# Substitutions in a minibinder against a ribonuclease P protein

The target is the protein component of ribonuclease P from Muriicola.

Target sequence: MRFTFPKEEKLKREKQIREVFDKGTSITVFPLKLIFLRTENKISKFQVGFTVPKKNFREAVQRNRIKRLLREAYRLNKHRIFNKSEGSYALMFLYLGKEMTSFQDVETTLRKVFEKFLTRMDDEKADS

Starting binder: ETPLELVRRLARRIVRAARARINGGDDPDATEESRLSDEQWAEIYAASVRFALRSPLFRTGTPAQLSRIAWGGFFDAEDVDVEPD

In silico complex, binder last:
Amino acid sequence: MRFTFPKEEKLKREKQIREVFDKGTSITVFPLKLIFLRTENKISKFQVGFTVPKKNFREAVQRNRIKRLLREAYRLNKHRIFNKSEGSYALMFLYLGKEMTSFQDVETTLRKVFEKFLTRMDDEKADS
Amino acid sequence: ETPLELVRRLARRIVRAARARINGGDDPDATEESRLSDEQWAEIYAASVRFALRSPLFRTGTPAQLSRIAWGGFFDAEDVDVEPD
């Protein structure tokens, strides 16, 4: 599988972002939070956004570094959920930590978030 | 409604929606460390307003366009289709 993050996988439309926050489901493995919402998008299985609240990090360089670490961790690990989840989703990742982080720590935490995401999907299949 | 009143109304809507999902909601794994303070929410509100005020679309934009720009203030939004700061 290619480890890419193409334009059509990016969560950028205002209505989708608003609906994720209005209707989405949260998974937290501190310092990461994932808010996700099932969609009917035919172009891409996942549409993904990343945010670092400005108040936690004053300088844009710090926030941009954390977002880059998140995008890289997602890009390199998205295969873990891509073929194992049913349907299409909008995904919003938030970094809620107050301290700078490393790629290894972000990747480890992201993988735990992915495990919970898949467990949530397996539970939904069993209850359907 | 003036453009400023519209932008402030949209920013309040954005903060309400994000606050409900980040600070409240149905997440059993959330802890006190995952919550943002009232001061942090006030700063997010101010950033959302400021982002919209600085946009070329401030006076002429539709509510949807201004909402998109105001979300950019919240997200520091590389991945949102908004005007850069």

Every structure and every effect on binding described here is computed, and none has been measured.

## The binder's third helix

What does G73Y do to the starting design, our first reference?

Prediction: The mutant scores below the reference. G73, in helix 3, only grazes target K54, and with tyrosine there the complex has no reliable pose. A bulky ring may not fit where glycine sat, but there are no dependable new contacts to confirm that.

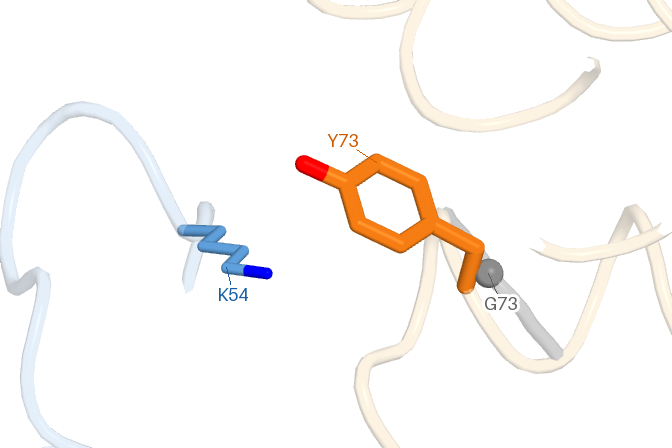
G73Y beside target K54, with the old side chain in gray, the new one in orange and target residues in blue. Here and below, any dashes link polar atoms that lie close in one sampled model; a bond that most other predictions lack is treated as absent in the text.

How does D76V, further along the same helix, fare?

Prediction: It stabilizes the complex by a large margin and becomes the reference. D76 lay against target K54 and formed salt bridges with R63 and K67, whereas valine merely brushes K54. Helix 1 also resettles, with binder A17 meeting target D22 and binder I22 gaining a backbone hydrogen bond to K33, while binder S67 loses its bond to E14. Valine contributes so little contact that the benefit probably comes from letting the binder sit differently.

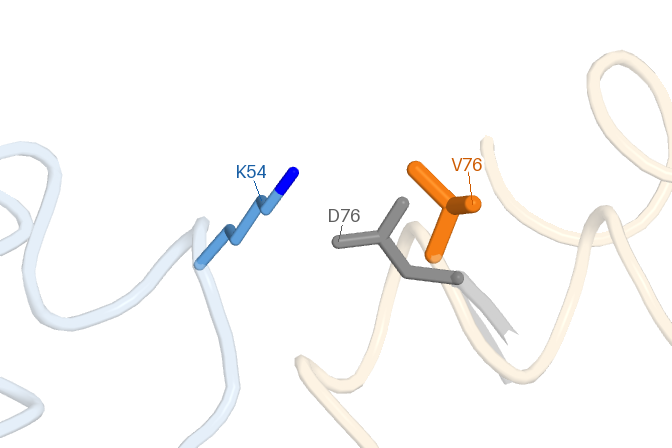
D76V near target K54, with the old binder laid onto the new pose.

## The loop between helices 1 and 2

What happens when E33R reverses a charge in this loop?

Prediction: The substitution is tolerated, with no clear gain, and is not kept. Glutamate and arginine both rest against target F30. Each has a hydrocarbon stretch that can lie on an aromatic ring, which may matter more here than the charge at the tip.

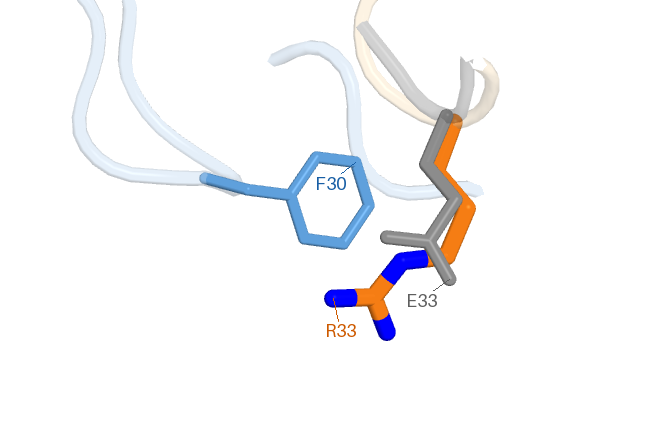
E33R next to target F30.

And D27E, which lengthens an acidic side chain?

Prediction: It is severely damaging, and the reference stays. D27 nestles against target S26 and I27, hydrogen-bonds to the side chain and backbone of T28, and pairs with K33. Glutamate holds none of these contacts, and the salt bridge from binder D29 to target K116 goes too. In this pose, the shorter side chain seems better placed to meet the target's strand.

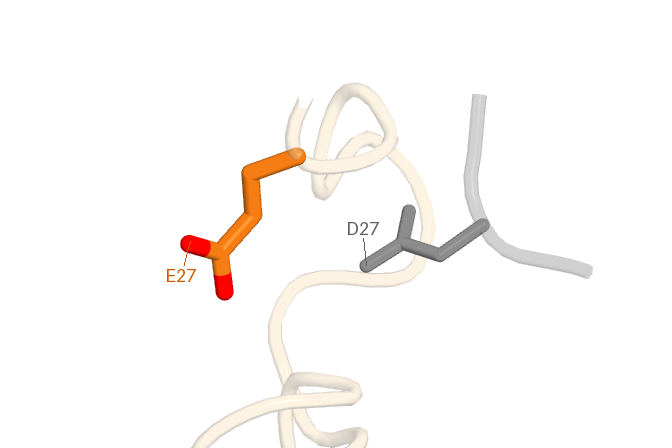
D27E, with the old binder laid onto the new pose and no target residue near enough to draw.

## Helices 2 and 3 and the start of the tail

What comes of E78L, at the end of helix 3?

Prediction: It is helpful, and the reference now carries D76V+E78L. E78 leaned on target P53. Leucine keeps that contact, reaches F21 and makes a backbone-to-backbone hydrogen bond with V52. Binder I22 and V80 also close in on F21. A nonpolar side chain plausibly suits the surface of F21 and P53 better than a carboxylate, which is costly to take out of water.

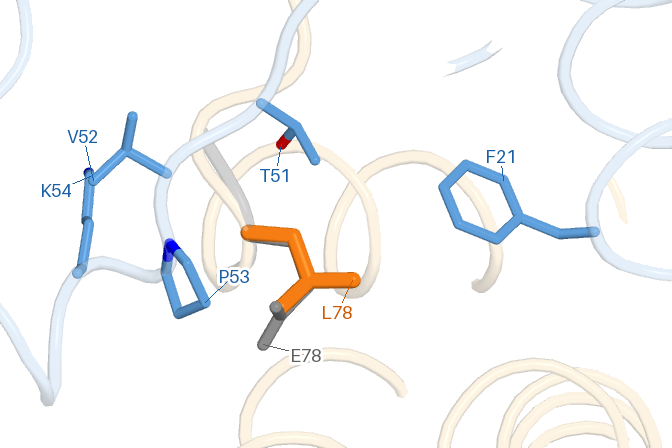
E78L among target F21, T51, V52, P53 and K54.

Does Y45F, which removes a hydroxyl from helix 2, make a difference?

Prediction: It is harmless but brings no gain, so Y45 stays. Neither ring makes lasting contact with the target. The salt bridge between binder R13 and target D22 drops out at no evident cost.

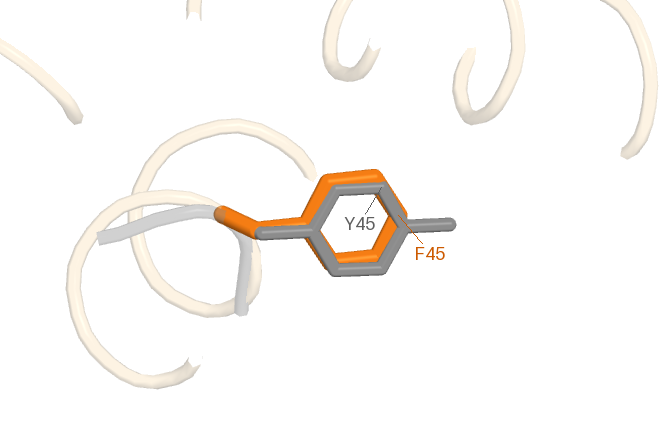
Y45F, with no target residue close enough to show.

What about D79G, just past helix 3?

Prediction: The mutant scores level with the reference and is not adopted. D79 forms salt bridges with target R63 and K67, the partners D76 had at the start. Glycine gives these up and only skims T51, V52, K54 and K67. Meanwhile binder F75 gains contact with target F21, and binder V76 a backbone hydrogen bond to K54, which may offset the loss.

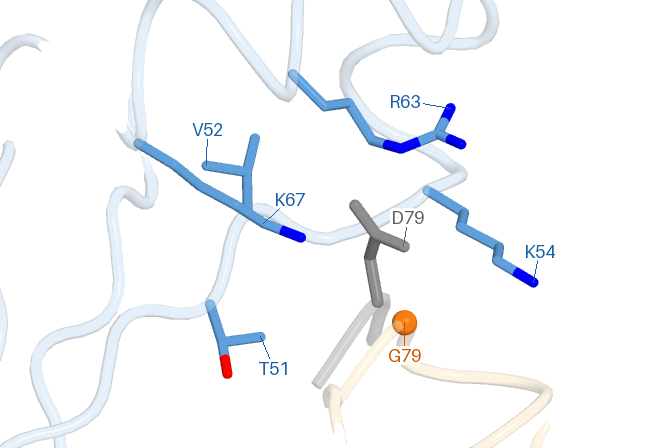
D79G with target T51, V52, K54, R63 and K67.

## Helices 1 and 2 and their connecting loop

How does helix 1 take A17T?

Prediction: The substitution is tolerated and the reference is unchanged. Alanine and threonine both sit against target D22. There appears to be room for a slightly larger side chain, but its hydroxyl finds no new bond to the target.

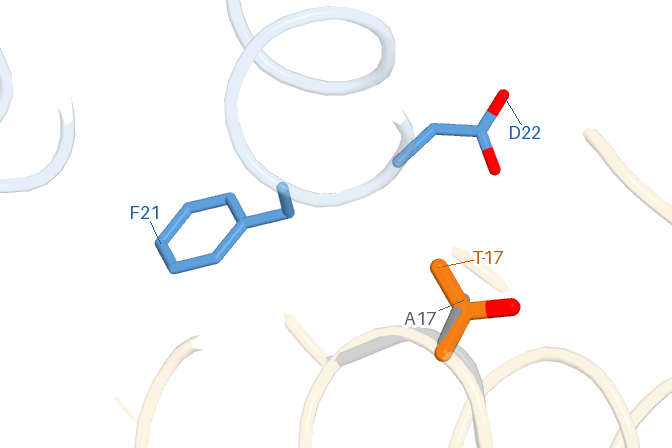
A17T beside target F21 and D22.

What is the effect of L36Y in the loop?

Prediction: It destabilizes the complex and is dropped. L36 lightly touches target P53 and L96, and tyrosine presses more fully against both. However, binder I22 and V80 lose target F21, and the R13 bridge to target D22 opens. The larger ring may gain its local contact at the expense of the fit around F21.

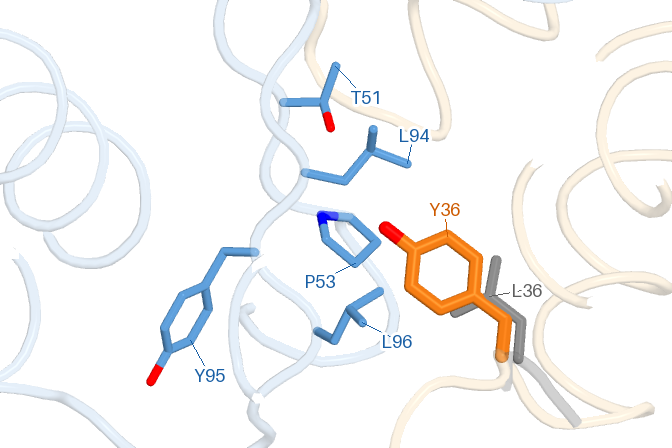
L36Y with target T51, P53, L94, Y95 and L96.

Does E39D, in helix 2, change anything?

Prediction: It is neutral, and E39 stays. The glutamate has no steady partner on the target, and aspartate just reaches K55. Nearby, binder E43 loses its contact and salt bridge with that lysine, an early sign that this pairing is dispensable.

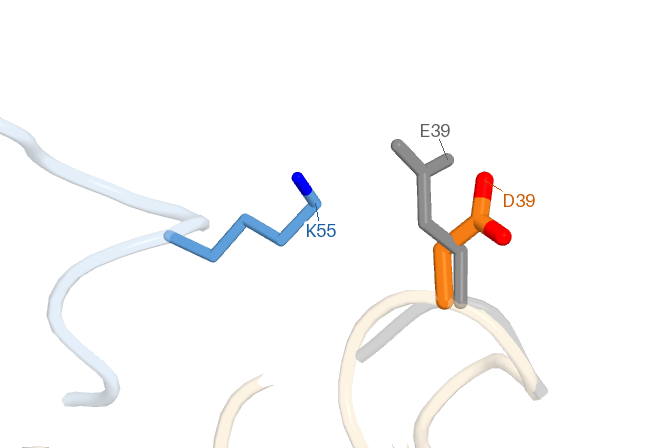
E39D near target K55.

How does R21K, one basic residue for another in helix 1, compare?

Prediction: The mutant scores about the same and is not kept. Binder R21 lies across target F21, K23, G24 and I35 and hydrogen-bonds to the backbone of D22 and G24. Lysine loses those bonds and the F21 contact, but still covers K23, G24 and I35 and keeps the backbone bond to S26. A long basic side chain may be enough here, even without arginine's extra hydrogen bond donors.

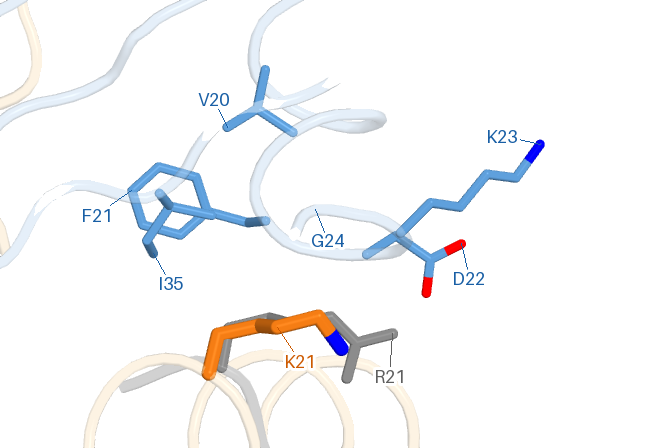
R21K against target V20, F21, D22, K23, G24 and I35.

What follows when E43L removes a charge from helix 2?

Prediction: It is harmless, though no advance, so the reference stands. E43 both lies along target K55 and forms a salt bridge with it, and leucine keeps only the side-by-side contact. Water competes strongly for exposed charges, which could explain why the bridge is so easily spared.

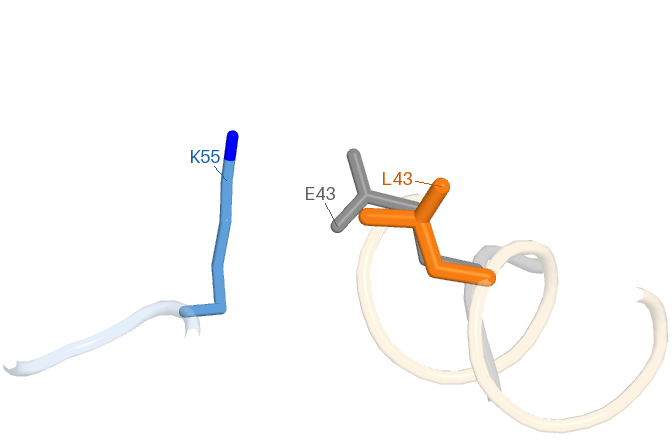
E43L beside target K55.

And D26V, back in the loop?

Prediction: It is tolerated without benefit and is set aside. D26 has only glancing contact with target T25, S26 and R120, and valine has no persistent contact at all. The position seems peripheral to the interface.

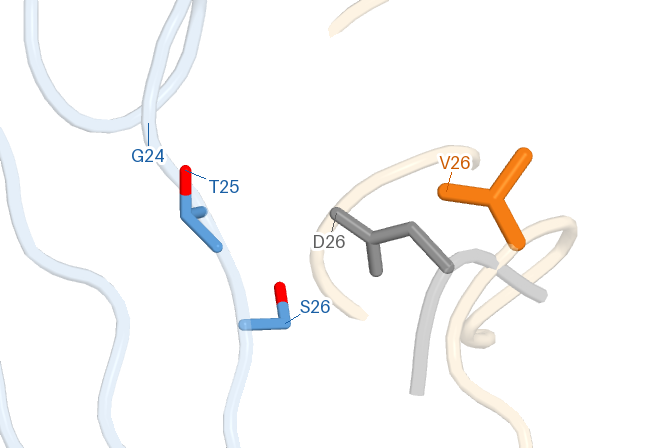
D26V near target G24, T25 and S26.

## The C-terminal tail

What does D85N do at the binder's final residue?

Prediction: Stability is essentially unchanged, and D85 is retained. The aspartate hydrogen-bonds to the backbone of target E14 and K15, but also sits close to the negative charge of E14. Asparagine makes no steady contact, while binder V82 moves against E14. Losing the bonds and losing the repulsion may roughly cancel.

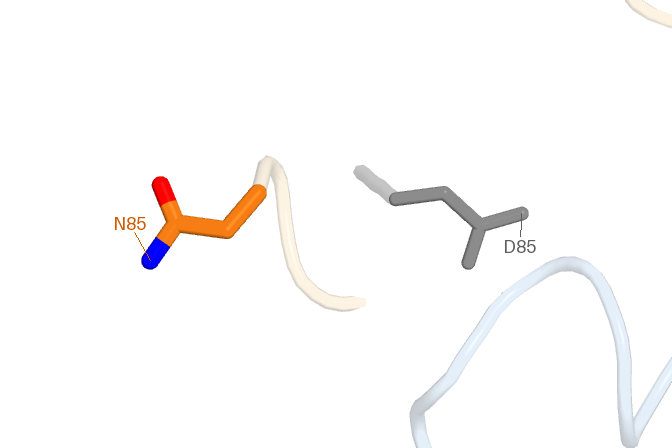
D85N, with the old binder laid onto the new pose and no target residue within drawing range.

How does the smaller D85S fare?

Prediction: It too scores on a par with the reference and is not adopted. Serine also lets go of target E14 and K15, and binder V82 again meets E14. Together, the two mutants suggest that the tip of the tail adds little overall.

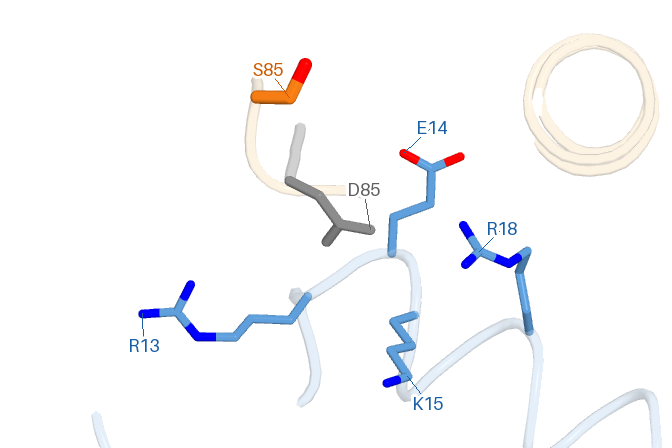
D85S with target R13, E14, K15 and R18.

## Helix 3 and the first loop revisited

What happens with A77G in helix 3?

Prediction: It is harmful, so A77 stays. The backbone of A77 hydrogen-bonds to the backbone of target K54, whereas glycine loses that bond and only brushes P53 and K54. Glycine can make the same bond in principle, so the likely problem is that its flexibility loosens the end of the helix.

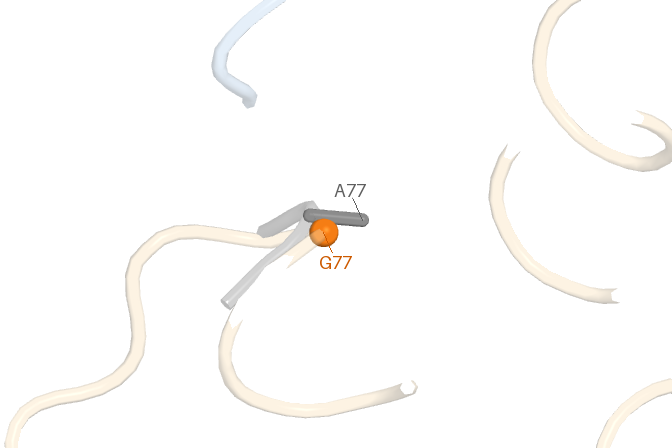
A77G, shown without target residues because none is close enough.

What is the outcome of F75Q in the same helix?

Prediction: The mutant scores far below the reference and is discarded. F75 spreads across target E14, I17 and R18, while glutamine touches only I17. Binder R21 also loses its contact with target F21. A broad ring can cover I17 and the hydrocarbon portions of its charged neighbors, which a slim, polar side chain probably cannot.

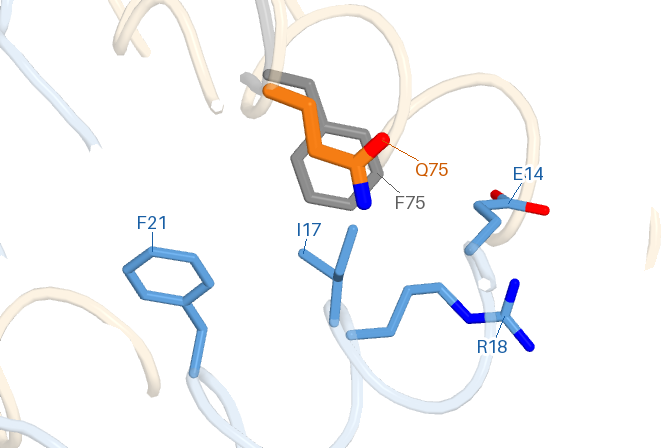
F75Q with target E14, I17, R18 and F21.

How does D27E behave now that the reference includes E78L?

Prediction: This time it is tolerated, though still not kept. In this reference, D27 hydrogen-bonds to target T28 but has already lost the K33 salt bridge and the close fit against S26 and I27. Glutamate only grazes T28 and K116, and binder D29 keeps its bridge to K116. The loop apparently has less to lose than before, so the cost of a substitution can depend on the rest of the design.

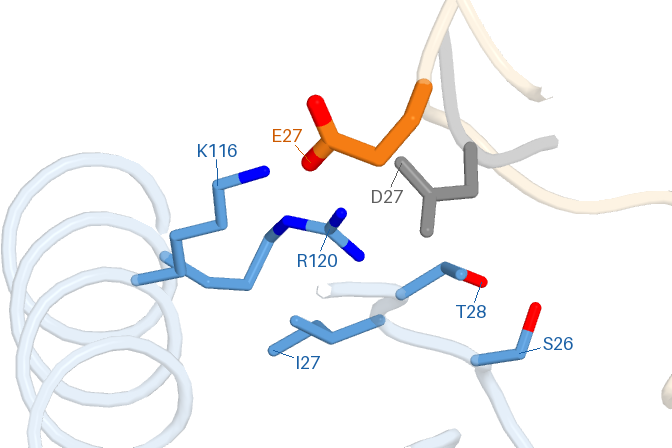
D27E near target S26, I27, T28, K116 and R120.

What about A77I, a larger side chain in helix 3?

Prediction: It is harmless but no improvement, and the reference holds. Isoleucine preserves the backbone hydrogen bond to target K54, and binder V76 adds a backbone bond to the same residue. Set beside A77G, this suggests that holding the backbone in place matters more than side chain size.

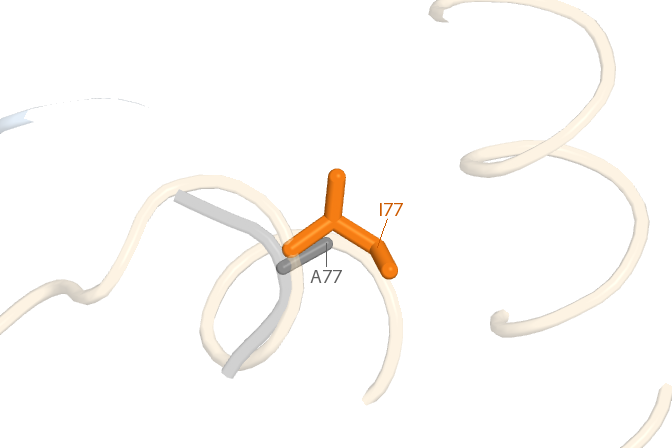
A77I, with no target residue near enough to appear.

## The whole interface

The best design overall carries D76V+E78L. It scores far above the start, and its predicted interface is confident.

Final binder: ETPLELVRRLARRIVRAARARINGGDDPDATEESRLSDEQWAEIYAASVRFALRSPLFRTGTPAQLSRIAWGGFFVALDVDVEPD

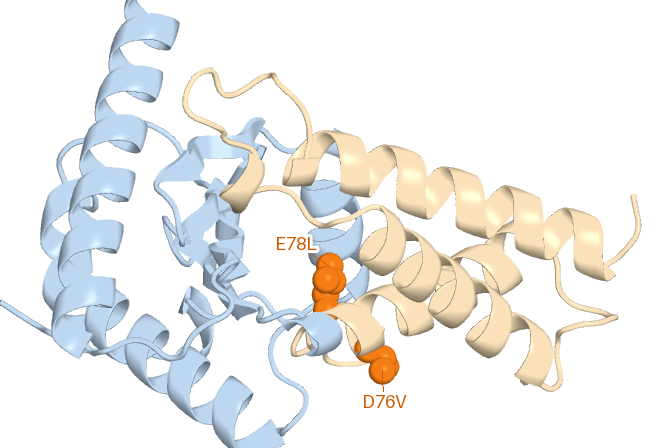
The final complex, with the target in pale blue, the binder in pale orange and the side chains that differ from the start as orange spheres.

The predictions favor nonpolar cover for the target's I17, F21 and P53. Binder F75 supplies a large ring over I17, and L78 spans F21 and P53. Binder I22, W71, F74 and V80 also surround F21, although none was substituted. Valine is strongly preferred to aspartate at binder position 76, probably for the pose it allows. Position 77 does well with alanine or isoleucine, both of which keep the backbone bond to target K54.

Many charged contacts look negotiable. Binder position 21 accepts arginine or lysine, and positions 33, 43, 79 and 85 can each give up their acid with no clear predicted cost. Aspartate remains the safer choice at position 27, facing target T28, because glutamate is severely damaging in one background and neutral in another.

The predictions argue against tyrosine at binder positions 36 and 73, glycine at 77, and trading the ring at 75 for glutamine. They favor a close nonpolar fit around target F21 and I17, with the end of helix 3 held against the backbone of V52 and K54.